The target is a DUF2218 domain-containing protein from Actinomycetes.

Target sequence: MTTHKTTLRSHADVSTPRGERWRKQLASHLGRRCEVVHDDDTITLLLAGGACAMTYDDTALHLAATGPDEGALSQVRHVIAVHLERFAADEGLHVVWDRA

Starting nanobody, numbered sequentially along the chain: DVQLVESGGGSVQAGGSLRLSCAASGKSYILSAMGWFRQAPGKEREGVAAGVPRSGSTYYADSVKGRFTVSLDNAENTVYLQMNSLKPEDTALYYCAAALLVGRDVLLPEDYDYWGQGTQVTVSS

The predicted pose of the binder on its target:
């Protein structure tokens, strides 16, 4: 039986002037429960069998979720969105994921 | 999203038993843990017992070990708490909770994402 590896991808650009703050809070809070990888200007959380890479600029927090299948990708997206929306409730942020 | 519905609370005399149940319904996200928390008047919410669906592992607060048993029915997405040898200090509002991701301490309330409304357990002398 041949196993076929694929990487599914999805991204979200979350409009906020506080991308650094929200990335730091996500990494600090979720990093107690998952591996956190720092590489140059990117922080990546390894969770739920997949990953979410985070960068930011002056206007947005950029999220890039990956997973080996639709279930893992969906779980990564949900864990990240639930926590970000809770932390940034005062800003009313809503994470909208694009298709890969 | 995930909805949690508790049942089984009530009043008993010290030494008695109660069984709580909690069914999770809604979106089929993978739950990392399901468990029970309690809050007595004037106290902070504390972890009581929890289970990890993937491994079947269970965790207990020291104050309830040997008296309480948590069990999971993964097919029905249901967690149970069998409470034996109840004491007046077990009186509290008991909450079912579920988490999408937990760390090393499975009984930390701040790691749980979904909460039931709570069911009262009252143990009289």
């Amino acid at each position: 039986m041949t196993t076929h590896k694929t990487t599914l991808r999805s991204h979200a650009d979350v409009s906020t002037p506080r991308g650094e703050r929200w990335r730091k809070q996500l990494a600090s809070h979720l990093g107690r429960r998952c591996e956190v990888v720092h590489d140059d200007d990117t922080i990546t959380l390894l969770l739920a069998g997949g990953a979410c890479a985070m960068t930011y600029d002056d206007t947005a927090l950029h999220l890039a979720a990956t997973g080996p299948d639709e279930g893992a990708l969906s779980q990564v997206r949900h864990v990240i969105a639930v926590h970000l929306e809770r932390f940034a409730a005062d800003e009313g942020l809503h994470v909208v994921w694009d298709r890969a | 999203d995930v909805q949690l519905v508790e049942s089984g609370g009530g009043s008993v005399q010290a030494g008695g038993s109660l069984r709580l149940s909690c069914a999770a319904s809604g979106k089929s996200y993978i739950l990392s843990a399901m468990g029970w928390f309690r809050q007595a008047p004037g106290k902070e919410r504390e972890g009581v017992a929890a289970g990890v669906p993937r491994s079947g592992s269970t965790y207990y607060a020291d104050s309830v070990k040997g008296r309480f048993t948590v069990s999971l029915d993964n097919a029905e997405n249901t967690v149970y708490l069998q409470m034996n040898s109840l004491k007046p200090e077990d009186t509290a509002l008991y909450y079912c909770a579920a988490a999408l991701l937990v760390g090393r301490d499975v009984l930390l309330p701040e790691d749980y994402d979904y909460w039931g409304q709570g069911t009262q357990v009252t143990v009289s002398s």

Every structure and every effect on binding described here is a computer prediction, not a measurement.

Step 1 makes the swap Y112D in the nanobody's CDR3, and predicted affinity decreases. The tyrosine has no lasting contact with the target, yet with aspartate the complex can no longer be modelled reliably. Lost contacts cannot explain this; perhaps another negative charge between the binder's D111 and D113 unsettles the loop.

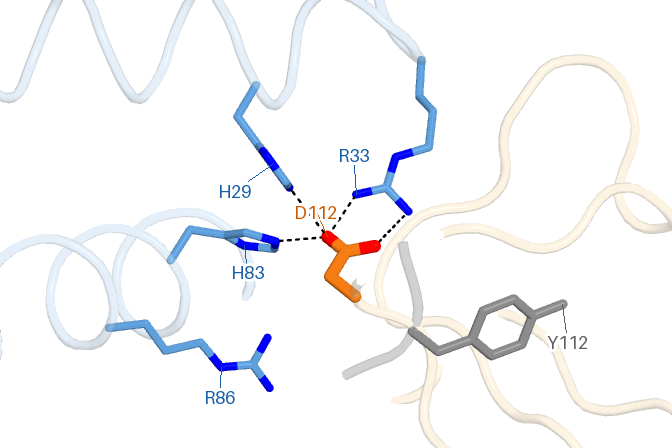
Y112D near target H29, R33, H83 and R86, with the old side chain gray, the new one orange and target residues blue. Throughout, dashed lines are the polar contacts of just the one model drawn; the discussion ignores those that don't recur across predictions.

Step 2 combines E110R and Y112I in CDR3, and predicted affinity holds level. E110 only grazes target H29 and R32. The arginine rests against R32 and makes a backbone hydrogen bond with it, but also brings like charges together, so gain and cost may cancel. I112 stays clear of the target, and the starting nanobody remains the working design.

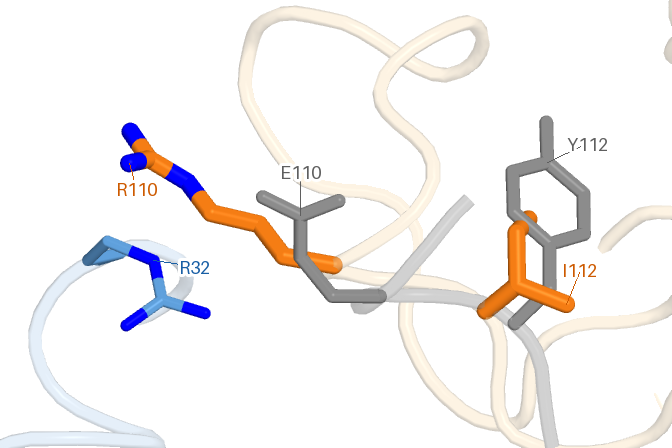
E110R and Y112I with target R32.

Step 3 tries Y114S in CDR3, which ranks worse. The tyrosine hydrogen-bonds to target H78, whereas the serine variant has no dependable docking position. Serine keeps a hydroxyl but probably lacks the reach and bulk needed here.

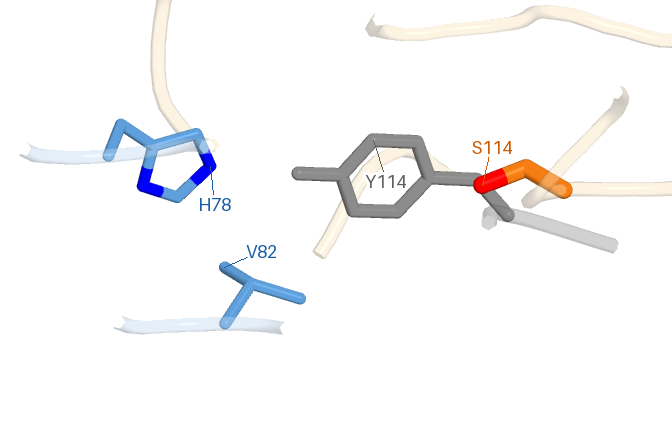
Y114S with target H78 and V82.

In step 4, G103Y in CDR3 comes out far behind in the prediction. The glycine lightly brushes target R32 and R33, and with tyrosine the binder's placement becomes uncertain. There may be little room for a side chain, or the loop may need a backbone shape that glycine adopts most easily.

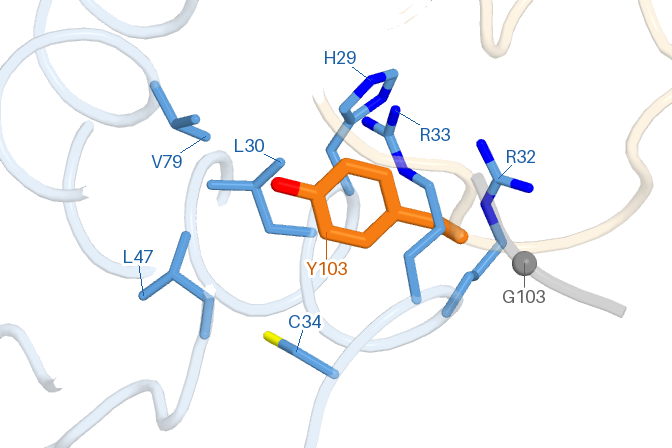
G103Y laid onto the earlier design's pose, with target H29, L30, R32, R33, C34, L47 and V79.

Step 5 pairs L101D with D113H in CDR3, and predicted affinity falls sharply. L101 lies against target R33 and L47, with a backbone hydrogen bond to R33. D113 hydrogen-bonds to target H83 and forms a salt bridge with R86. The variant yields no trustworthy complex. Either a charge beside greasy L47 or the removal of an acidic partner for R86 could be responsible.

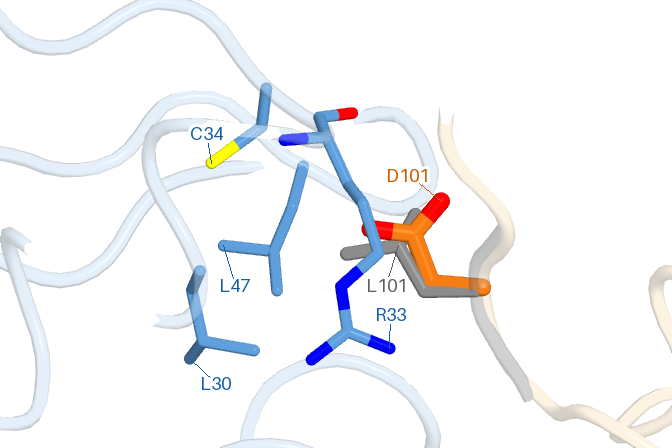
L101D laid onto the earlier design's pose, with target L30, R33, C34 and L47.

Step 6 turns to CDR1 with I30T, and the ranking is essentially unchanged. Both residues make a backbone hydrogen bond with target Q75. That bond survives the change of side chain, suggesting that isoleucine's own bulk adds little. The swap is not kept.

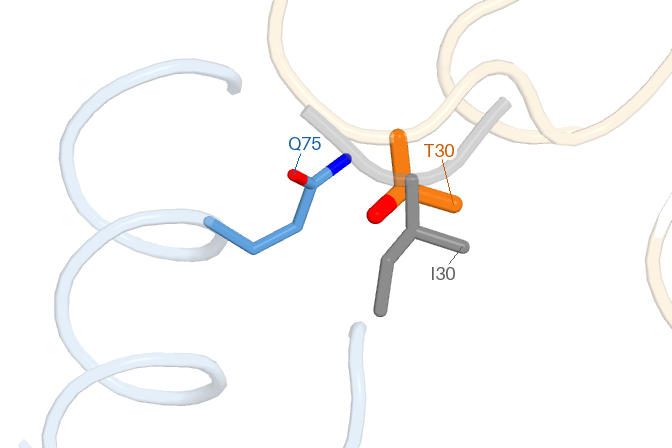
I30T with target Q75.

Step 7, S32G in CDR1, comes out about even in the prediction. The serine has no persistent target contact and the glycine merely skims target Q75, so little is gained or lost. The working design keeps its serine.

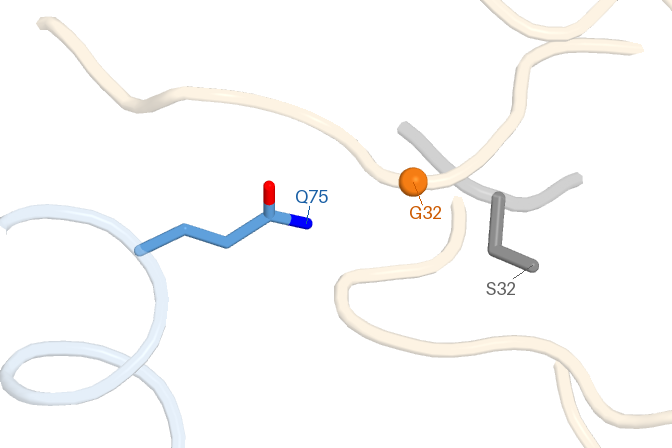
S32G with target Q75.

With I30Y in step 8, predicted affinity increases. The tyrosine preserves the backbone hydrogen bond with target Q75, adds a hydrogen bond to S74, and lies across S74, Q75 and H78. A long aromatic side chain with a polar tip seems to cover helix surface that isoleucine and threonine leave unused. Y30 joins the working design.

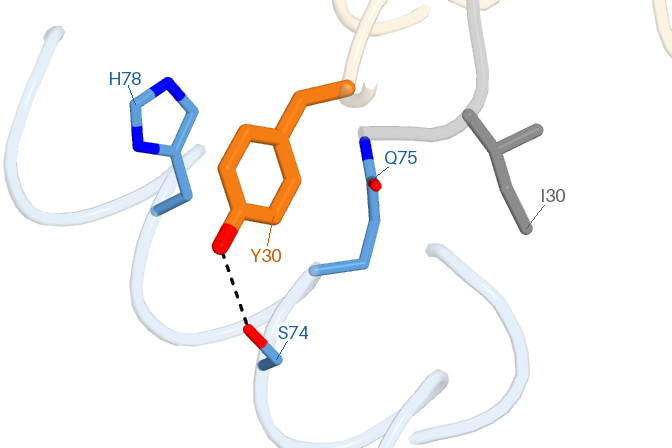
I30Y with target S74, Q75 and H78.

Step 9 introduces S28D in CDR1 and ranks worse than the working design. Neither serine nor aspartate engages the target consistently, so the contacts leave this result unexplained.

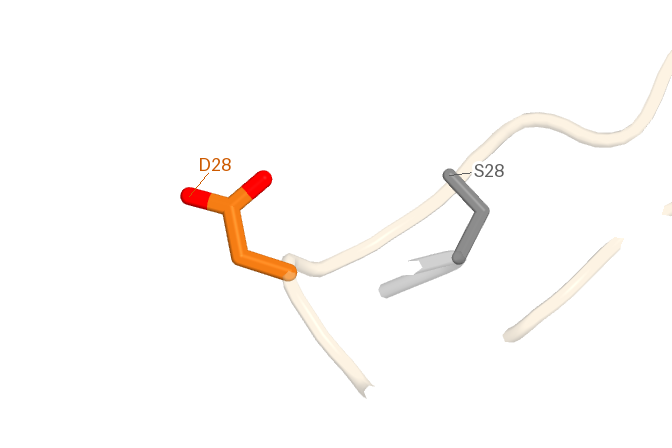
S28D, with the old binder laid onto the new pose and no target residue close enough to draw.

Step 10 makes L100R and E110W in CDR3, a pair predicted to destabilize the complex greatly. L100 nestles among target H78, V79 and V82, while E110 is only marginally in touch with H29 and R32. The variant's position on the target is unresolved. Placing a charged arginine on a largely hydrophobic patch is a plausible cause, although the bulky tryptophan may contribute too.

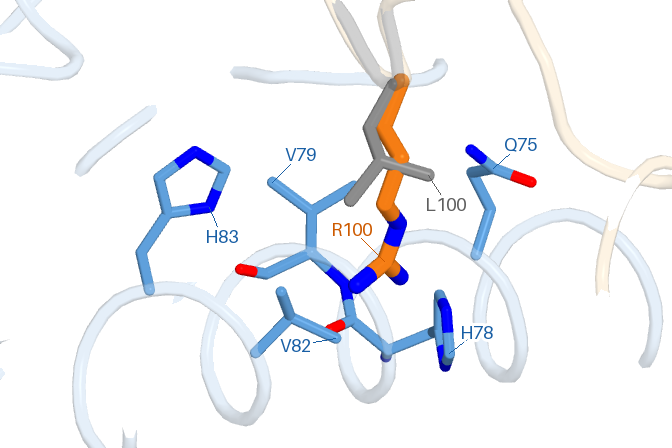
L100R laid onto the earlier design's pose, with target Q75, H78, V79, V82 and H83.

In step 11, G103E makes predicted affinity fall steeply. The glycine just brushes target R33, and the glutamate gains a hydrogen bond to the backbone of target A48, evidently without net benefit. Since tyrosine also fares badly here, the position probably needs glycine's small size or flexibility.

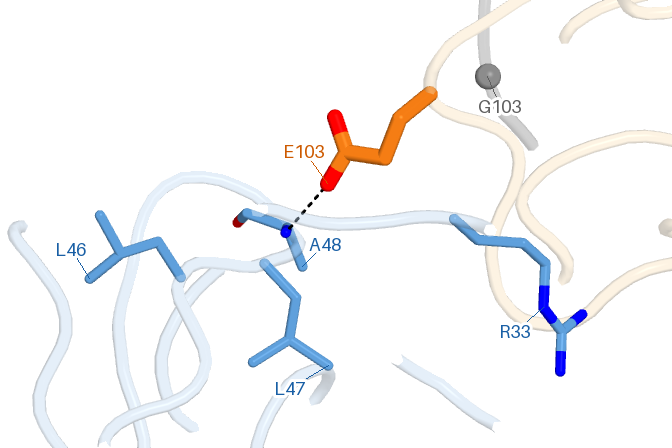
G103E, with the old binder laid onto the new pose, beside target R33, L46, L47 and A48.

Step 12 combines L101I and D111P in CDR3 and ranks far worse. L101 contacts target R33 and L47. D111 forms salt bridges with target R32 and R33, and also leans on R33 and makes a backbone hydrogen bond with it. No reliable arrangement emerges for the variant. Proline removes the charge and constrains the backbone, while isoleucine branches closer to the main chain than leucine; their effects cannot be separated.

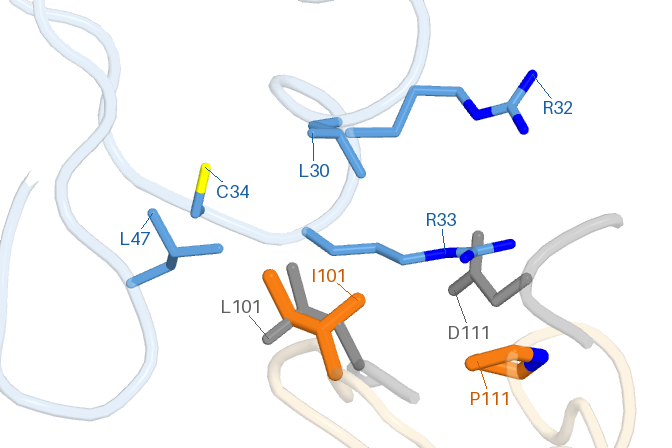
L101I and D111P with target L30, R32, R33, C34 and L47.

Step 13 makes S32K in CDR1, and predicted affinity rises substantially. The serine now makes glancing contact with target Q75, whereas lysine settles against it, probably through its long hydrocarbon stem. CDR3 contacts shift as well. Binder L101 gains target A48 and V79 but loses its backbone hydrogen bond with R33, and the salt bridges from binder D111 to R33 and binder D113 to R86 disappear. Closer nonpolar packing appears to outweigh those losses. K32 is carried forward.

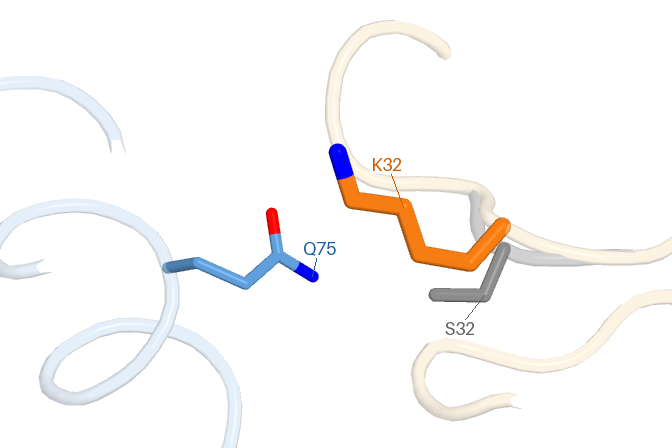
S32K with target Q75.

Step 14 brings together S28V in CDR1 and R54S in CDR2, and comes out ahead in the prediction. Neither position holds a steady target contact before or after, and binder K27 loses its contact with target H78. The contacts do not account for the gain, and neither swap can be credited alone. Both enter the working design.

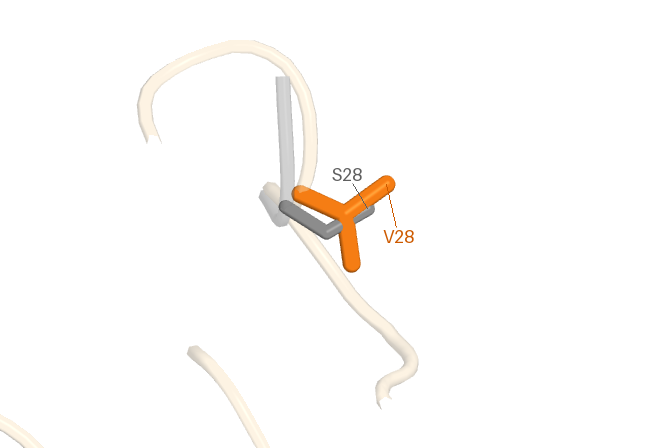
S28V, with no target residue close enough to draw.

Step 15 tries Y29L in CDR1, and predicted affinity hardly moves. The tyrosine, which lay against target H78 in the starting design, by now only skims G71, and leucine makes no regular contact. The ring seems to contribute little at this stage, though the working design retains it.

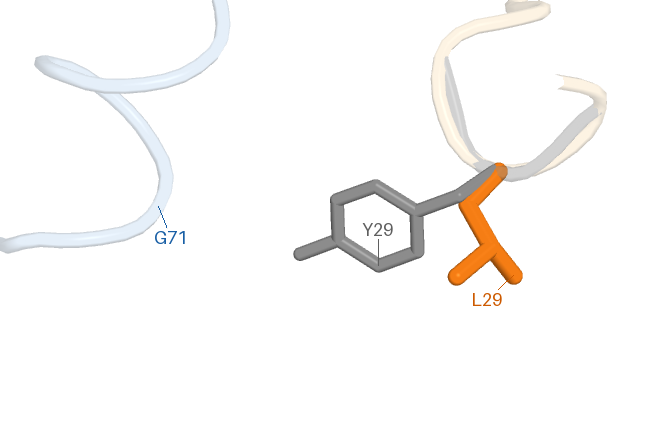
Y29L with target G71.

In step 16, K32T in CDR1 ranks worse. The shorter threonine makes only faint contact with target Q75. Binder L101 lets go of target A48 and V79, while its backbone hydrogen bond with R33 returns, as does the salt bridge from binder D111 to R33. This largely reverses the changes of step 13 and supports the idea that a long side chain here favors better packing in CDR3. The lysine stays.

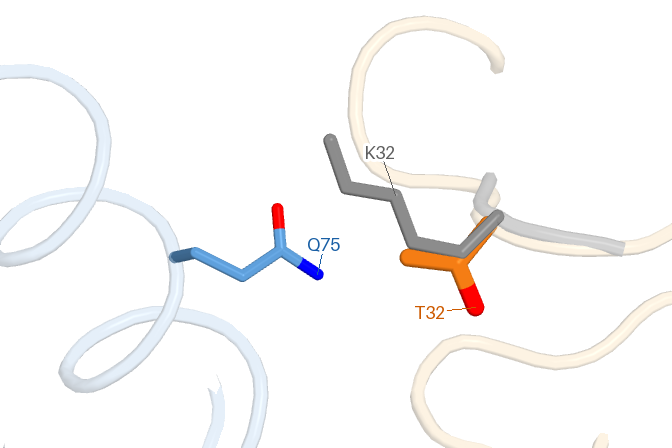
K32T with target Q75.

The best design carries S28V, I30Y, S32K and R54S. It ranks far better than the start, and its interface is predicted with confidence.

Final sequence: DVQLVESGGGSVQAGGSLRLSCAASGKVYYLKAMGWFRQAPGKEREGVAAGVPSSGSTYYADSVKGRFTVSLDNAENTVYLQMNSLKPEDTALYYCAAALLVGRDVLLPEDYDYWGQGTQVTVSS

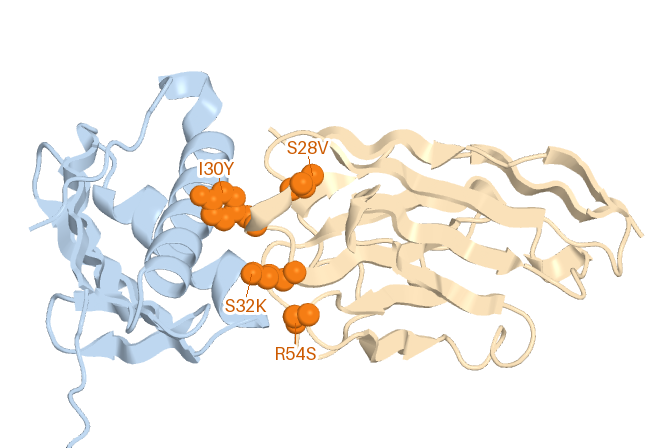
The whole final complex, with the target pale blue, the binder pale orange and side chains that differ from the start as orange spheres.

The predictions favor a binder that covers the target helix running from S74 to R86. In CDR1, that means a large aromatic with a polar tip at position 30, against target S74, Q75 and H78, and a long side chain such as lysine at 32, against Q75. In CDR3, they favor keeping hydrophobic leucines: L100 on target H78, V79 and V82, and L101 on target R33, L47, A48 and V79.

The target's arginines are matched by acidic residues. In the final model, binder D111 forms a salt bridge with R32, while binder D113 forms one with R33 and hydrogen-bonds to H83. Binder E110 rests against R32, R104 hydrogen-bonds to that arginine's backbone, and Y114 now lies against target R86. Support for the leucines and aspartates comes from their contacts and from paired swaps, so their individual importance is less certain.

The predictions disfavor large replacements for binder G103, serine at 114, and short side chains at 32. Charges at 100 or 101 and proline at 111 also look risky. Although the target site is rich in arginine, extra acidic residues at binder positions 28, 103 and 112 all lower predicted affinity. What the predictions favor is closer packing from CDR1 with the CDR3 sequence left intact.